Scientist: The target is RNA polymerase subunit sigma-24 from Chloroflexota: MSEPEEQLIERAKHDADAFGLLYERYVDRIYNYIFYRTGDSHEAEDLTARVFYRALGHMDEYRQRGAPFAAWLYRIAHNLVANWHRDRSRRRDVRLDDVMALAEKRDGPERLAEQGEEARVLLGAMSQLPAERQQLLILKFVDGMSNAEIAQVMGRSEGAIKSLYHRTLIALREELKTRGAA

The starting minibinder is: MVKLSKEQKKYFKRLLKKLYKKFGGKNNPSGRLIAFIFFALELLDFGLSTDVIDKILDDFFEEEEEEE

A model of the two together, with the target as the first chain:
């Protein structure tokens, strides 16, 4: 049975190997969040490293009675991505071209073409959503966060997240019908 | 609130697993996102509330963690 995460987090406050285990547990999730928010693999790598560097330096500030550790990491990531957009005067949401480029690097054009029409239509519909709705979908469906956790990451009430989630699904459904994917 | 029968829960878990496999699953973050969104939209069209949809998704996420 693996060590309970609470105990691992307490060890990680003074044990680099324990922090390394937390890093391994979350790095792919944090990278994917940042990649979907920036659309750039190099920036995602850089900002992911910055998330964990900040987390390492602030482990004593994390309080387990508050948000889950994952939500705390995503809050750091959200803030770094928001600052990155502001500093560069860029608004880079998840875009079809950026996601398709990543998929081509991993799977090649042939595999993407076989899966790609349904995927392309969905990603196109997503690209038309406001950035806040795109963020919600990533946190909800890639990382399985609850509405309460998403609320903490996004700085909104849980009720607002629940409402946003419902409206976002409806908007996607309607957009997919318009594009003929239904 | 719609309450799912045992058979309906089984059906939806099977559907999610099919979508997950179709779009690349654990090792393809883009495919994972796509599969789960299509799944949620199917559940929405079936008439389920987002609370119920989330419970079904939570069950599947728990299964994925246990397999690791």
């Amino acid at each position: 049975m693996s060590e309970p995460e609470e105990q691992l987090i307490e060890r990680a406050k003074h044990d680099a190997d324990a922090f390394g285990l937390l890093y391994e547990r979350y790095v792919d999730r944090i990278y994917n969040y940042i990649f979907y928010r920036t659309g750039d693999s190099h920036e995602a790598e850089d900002l992911t490293a910055r998330v964990f560097y900040r987390a390492l330096g602030h482990m004593d500030e994390y309080r387990q009675r508050g948000a889950p550790f994952a939500a705390w990491l995503y809050r750091i990531a959200h803030n770094l991505v928001a600052n990155w957009h502001r500093d560069r005067s860029r608004r880079r949401d998840v875009r079809l071209d950026d996601v398709m480029a990543l998929a081509e690097k991993r799977d090649g054009p042939e595999r993407l073409a076989e899966q790609g029409e349904e995927a392309r239509v969905l990603l196109g519909a997503m690209s038309q959503l406001p950035a806040e709705r795109q963020q919600l979908l990533i946190l909800k469906f890639v990382d399985g966060m609850s509405n309460a956790e998403i609320a903490q990451v996004m700085g909104r009430s849980e009720g607002a997240i629940k409402s946003l989630y419902h409206r976002t699904l409806i908007a996607l459904r309607e957009e997919l019908k318009t594009r003929g994917a239904a | 609130m719609v309450k799912l029968s045992k058979e309906q829960k089984k059906y939806f878990k099977r559907l999610l697993k099919k979508l997950y496999k179709k779009f690349g699953g654990k090792n393809n973050p883009s495919g994972r996102l796509i599969a789960f969104i299509f799944f949620a939209l199917e559940l929405l069209d079936f008439g389920l509330s987002t609370d119920v949809i989330d419970k079904i998704l939570d069950d599947f996420f728990e299964e994925e963690e246990e397999e690791e």

All structures and binding outcomes here are computed predictions, not measurements.

Binder L44 touches target L169, I170 and R173, and binder L57 touches target F141. Is L44I with L57Y something I'd regret ordering?

Colleague: Probably; predicted binding gets worse, so we keep the starting design. Y57 still meets F141, but I44 reaches only L169. Isoleucine's earlier branch may shorten its reach, though either replacement could be responsible.

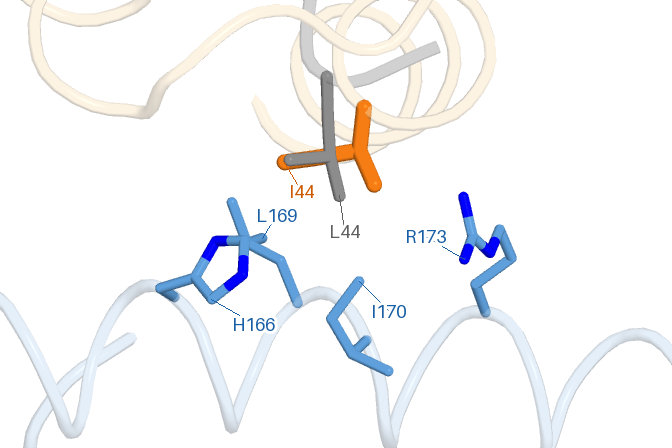
L44I near target H166, L169, I170 and R173, with the old side chain gray, the new one orange and target residues blue. Throughout, dashed lines are the polar contacts of just the one model drawn; the discussion ignores those that don't recur across predictions.

Scientist: If L44K went in with F61M, where the phenylalanine lies against target V142, D143 and G144, would the complex be more or less stable?

Colleague: About equally stable in the prediction, so neither is kept. K44 hydrogen-bonds to target H166 and retains L169 and I170, its carbon chain perhaps standing in for leucine. M61 makes no lasting contact.

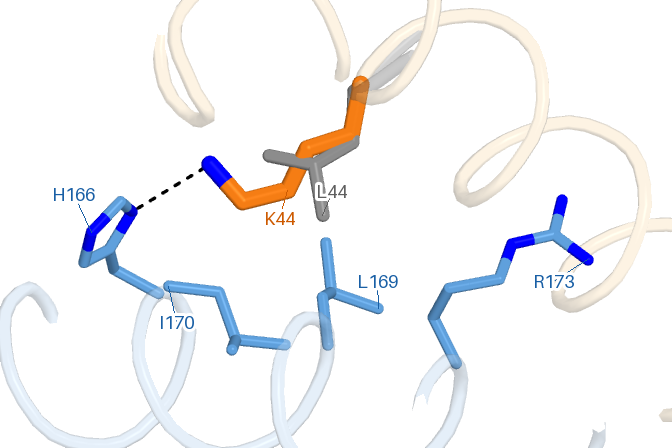
L44K beside target H166, L169, I170 and R173.

Scientist: Binder loop residue N28 grazes target D107, while D58 in helix 3 has no steady partner. Briefly: N28T with D58T, and binding?

Colleague: No real predicted effect, so the starting design stays. T28 settles against D107 and T58 remains unengaged, suggesting that this loop contact adds little.

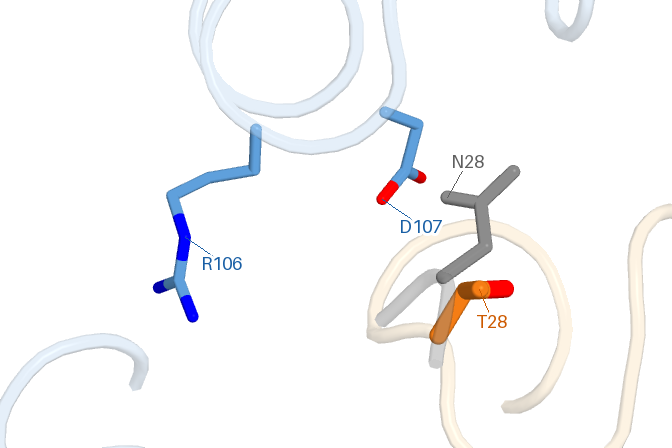
N28T near target R106 and D107.

Scientist: Binder G24, in a loop, brushes target R111, and I34 in helix 2 rests on target A119, L122 and L123. Would I regret ordering G24Y with I34Q?

Colleague: Probably; modelled binding worsens, and both are dropped. Y24 finds no steady partner, and Q34 loses L123. A polar amide likely suits that greasy patch poorly, though losing the loop's glycine could also matter.

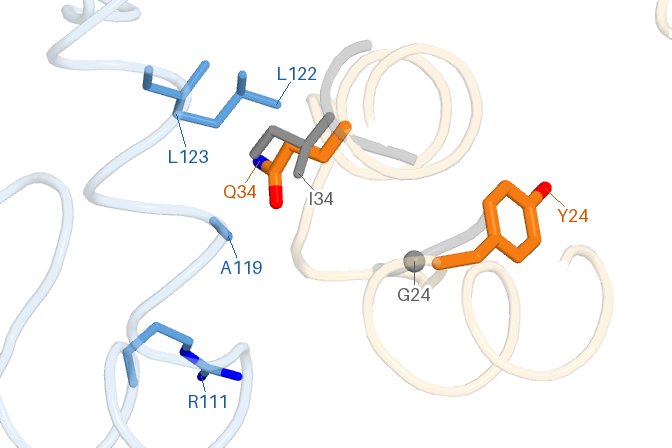
I34Q and G24Y with target R111, A119, L122 and L123.

Scientist: Binder I37 in helix 2 contacts target L122, M126 and F141, and T50 in helix 3 meets target Y165 and H166. Would I37G with T50S make the complex more or less stable?

Colleague: More stable, by prediction, making this the best design so far. S50 keeps the same partners, while G37 only skims its old ones. Binder R32 gains a hydrogen bond to the target's F141 backbone, and binder L33 reaches target L123. Removing bulk may let the helix settle differently, but neither replacement is tested alone.

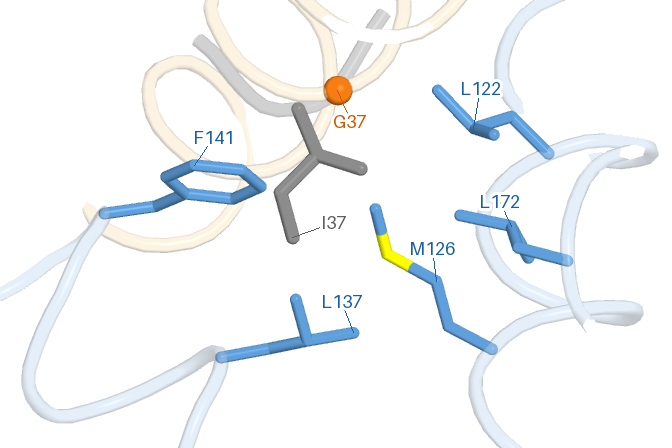
I37G among target L122, M126, L137, F141 and L172.

Scientist: On that design, binder F36 leans on target F141, and the terminal E68 has no regular contact. Briefly: F36H with E68Q, and binding?

Colleague: Essentially no computed effect, so neither carries forward. H36 stays against F141 and hydrogen-bonds to its backbone, while Q68 remains free. Binder R32 loses its bond to that backbone, so the exchange may cancel out.

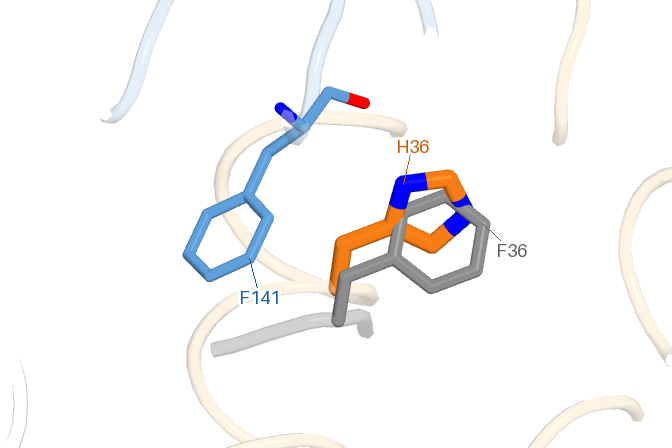
F36H beside target F141.

Scientist: In helix 2, binder P29 touches target V142, and L33 nestles among target L96, L123, M126, L137, F141 and V142. Is P29R with L33E something I'd regret?

Colleague: Probably; predicted binding gets far worse, and both are discarded. R29 makes only glancing contacts. E33 forms a salt bridge with target R106 but retains just M126 and V142 from the pocket. A charge is probably costly in such oily surroundings, although the lost proline may contribute.

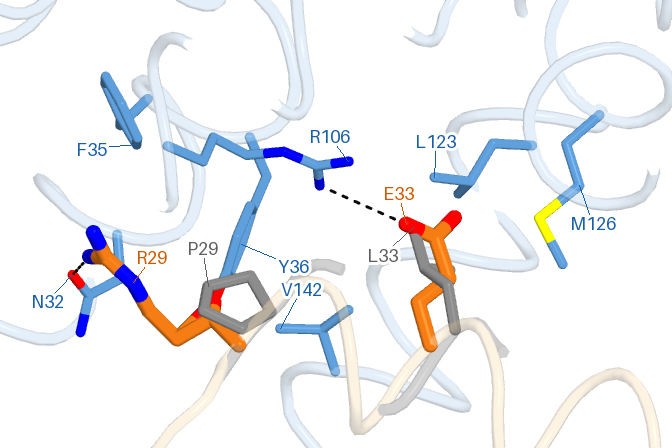
L33E and P29R with target N32, Y36, R106, L123, M126 and V142.

Scientist: Binder S30 lightly brushes target M100, A103 and Q115, and F60 has no steady partner. With S30R and F60Q, would the complex be more or less stable?

Colleague: More stable in the model, so this becomes the best design so far. R30 lies along target M100 and L123 and forms a salt bridge with E104, while Q60 stays unengaged. Arginine plausibly suits a hydrophobic patch with an acidic edge, though F60Q may share the credit.

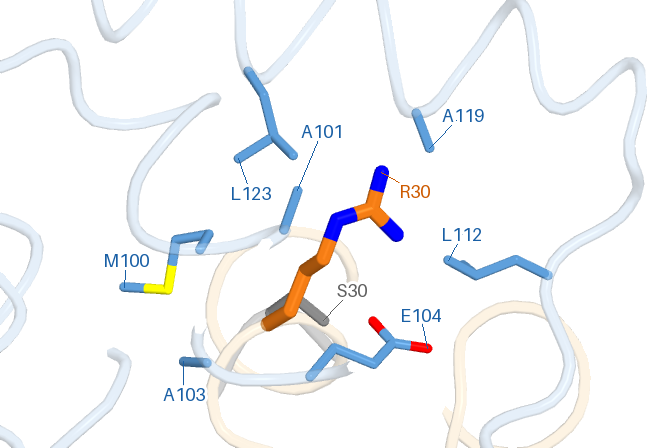
S30R near target M100, A103, E104 and L123.

Scientist: Binder R32 hydrogen-bonds to the backbone of target F141 and V142, and A40 sits against target F141 and L169. Briefly: R32M with A40V, and binding?

Colleague: The pair is predicted to impair it and isn't kept. M32 touches V142, but its side chain cannot donate those hydrogen bonds. V40 loses L169, perhaps because a branched side chain fits awkwardly there.

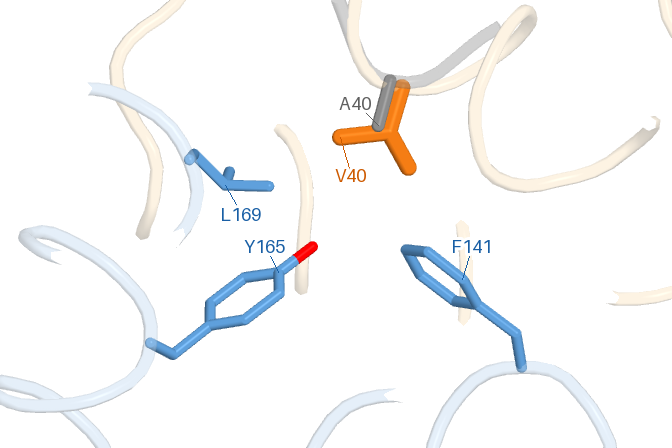
A40V beside target F141, Y165 and L169.

Scientist: Would I regret R30S with L33F, replacing the arginine paired with target E104 and the leucine in the hydrophobic pocket?

Colleague: Probably; expected binding gets worse, so R30 and L33 stay. F33 keeps the pocket contacts and adds target I138. S30 makes a backbone hydrogen bond with target Y36 but gives up arginine's partners. That loss could explain the result, so phenylalanine's own effect is unclear.

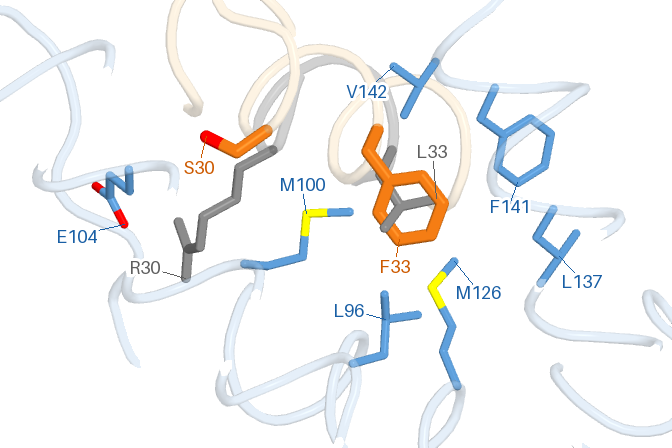
L33F and R30S with target L96, M100, E104, M126, L137, F141 and V142.

Scientist: Binder D54 in helix 3 forms a salt bridge with target K140, hydrogen-bonds to N147 and touches Y165. If D54Y went in with F36Y, at the ring facing target F141, would the complex be more or less stable?

Colleague: Less stable, as computed, so neither is adopted. Binder Y36 keeps F141, and Y54 spreads over target N147, I161, K162 and Y165. Losing aspartate's polar bonds may outweigh that packing, even though binder D58 takes over the bridge to K140.

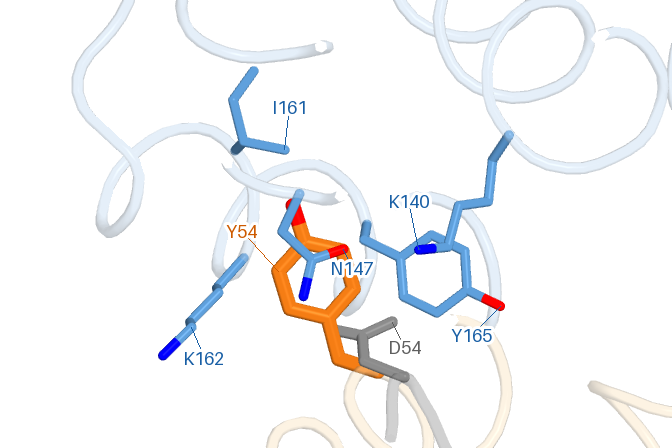
D54Y among target K140, N147, I161, K162 and Y165.

Scientist: Binder L41 contacts target L172 and R173. Briefly: L41M with D54F, again replacing the partner of target K140, and binding?

Colleague: They impair it greatly in the prediction and are dropped. M41 adds target L169 and L176, while F54 touches N147 and Y165 without polar bonds. Binder L33 also loses target L96 and M100. Those losses may matter, but the contacts don't clearly explain so large a drop.

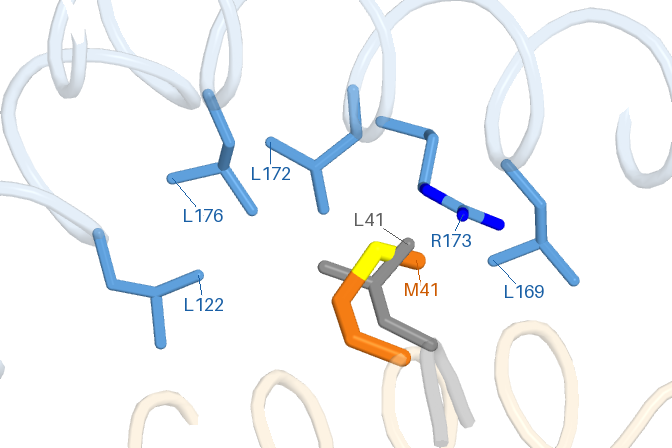
L41M near target L122, L169, L172, R173 and L176.

Scientist: What about R30S with D54E, changing the residues that pair with target E104 and K140? Would I regret that order?

Colleague: Probably; modelled binding is worse, so the best design so far stands. E54 preserves the bonds to target K140 and N147 but leaves Y165. S30 touches target M100 and hydrogen-bonds to Q115, without reaching E104 or L123. The missing arginine is again a plausible cause.

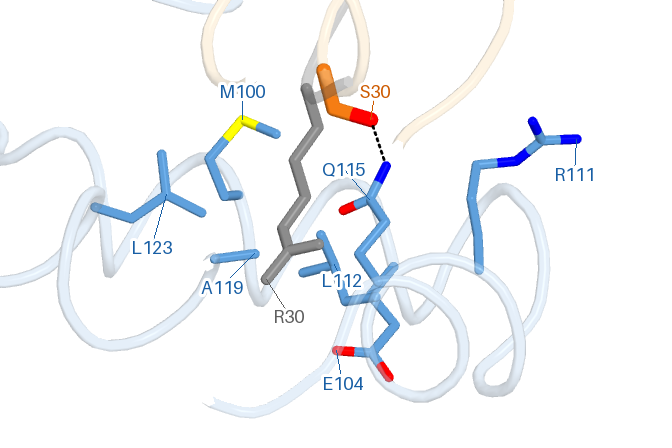
R30S near target M100, E104, Q115 and L123.

Scientist: Binder F36 rests on target F141, and L44 on target L169, I170 and R173. Would F36L with L44R leave the complex more or less stable?

Colleague: Far less stable, by prediction, so neither stays. L36 still meets F141, while R44 loses R173. Repulsion between the arginines is possible, but the lysine variant was tolerated, so charge alone is an incomplete explanation. Arginine's bulkier tip or the lost aromatic ring may matter.

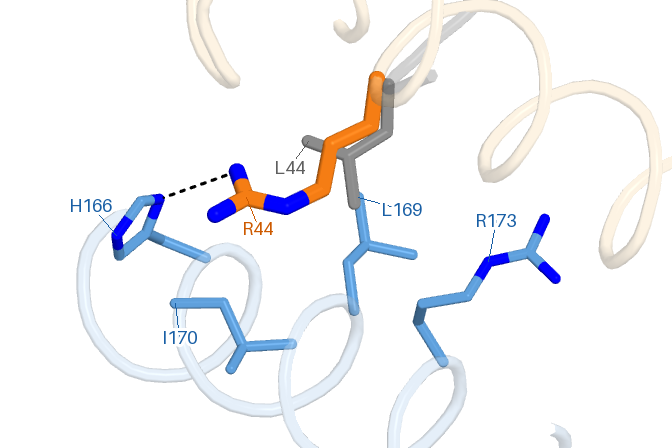
L44R beside target H166, L169, I170 and R173.

Scientist: Binder N28 now grazes target E104, and R30 holds target M100, L123 and E104. Briefly: N28T with R30A, and binding?

Colleague: They impair predicted binding and aren't kept. T28 brushes target D107, and A30 makes only faint contacts. Since N28T appeared earlier in a neutral variant, losing arginine's reach and charge is the likelier cause.

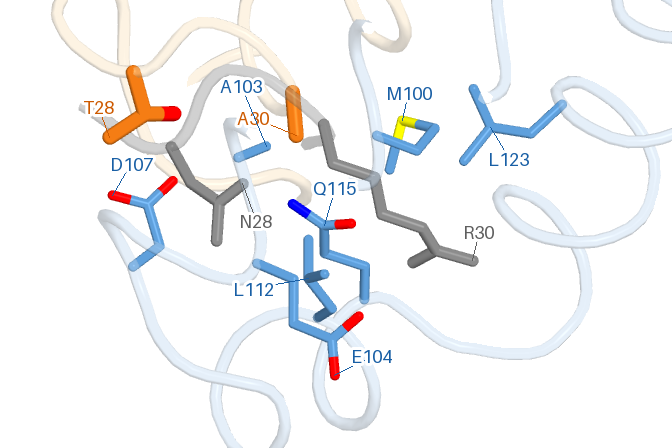
R30A and N28T with target M100, E104, D107, Q115 and L123.

Scientist: Would I regret N28D with A40I, changing that same loop residue and the alanine against target F141 and L169?

Colleague: Probably; computed binding gets worse, so both are set aside. D28 gains a salt bridge with target R111, and I40 keeps alanine's partners. However, binder L41 loses target L172 and binder L44 loses target I170, suggesting that added bulk shifts the helix.

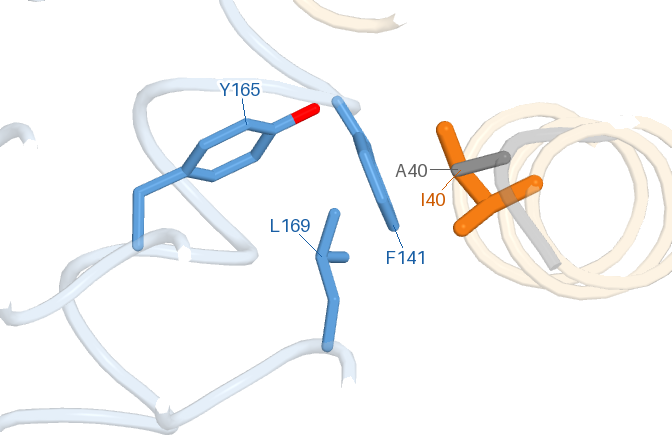
A40I beside target F141, Y165 and L169.

Scientist: Which design is best overall?

Colleague: The one carrying I37G, T50S, S30R and F60Q. It is predicted to bind far better than the start, with a confidently modelled interface: MVKLSKEQKKYFKRLLKKLYKKFGGKNNPRGRLIAFGFFALELLDFGLSSDVIDKILDDQFEEEEEEE

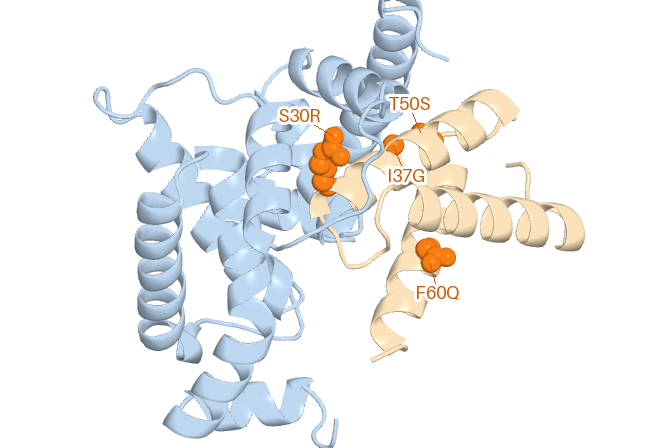
The final complex, with the target pale blue, the binder pale orange and side chains that differ from the start as orange spheres.

Scientist: So what does this target want from a binder?

Colleague: The predictions favor a hydrophobic face on binder helix 2: L33 in the pocket around target M126 and L137, I34 against target L122 and L123, a ring at 36 against target F141, and L41 and L44 along the target's L169 to R173 stretch. Small residues at binder positions 37 and 40 seem to help that face fit.

Around it, they favor binder R30 reaching target E104, R32 bonding to the target backbone at F141 and V142, and D54 pairing with target K140. They argue against charge at binder position 33, a polar residue at 34, short side chains at 30, branched ones at 40, isoleucine or arginine at 44, and aromatics at 54. Because the replacements came in pairs, each of these preferences remains an inference.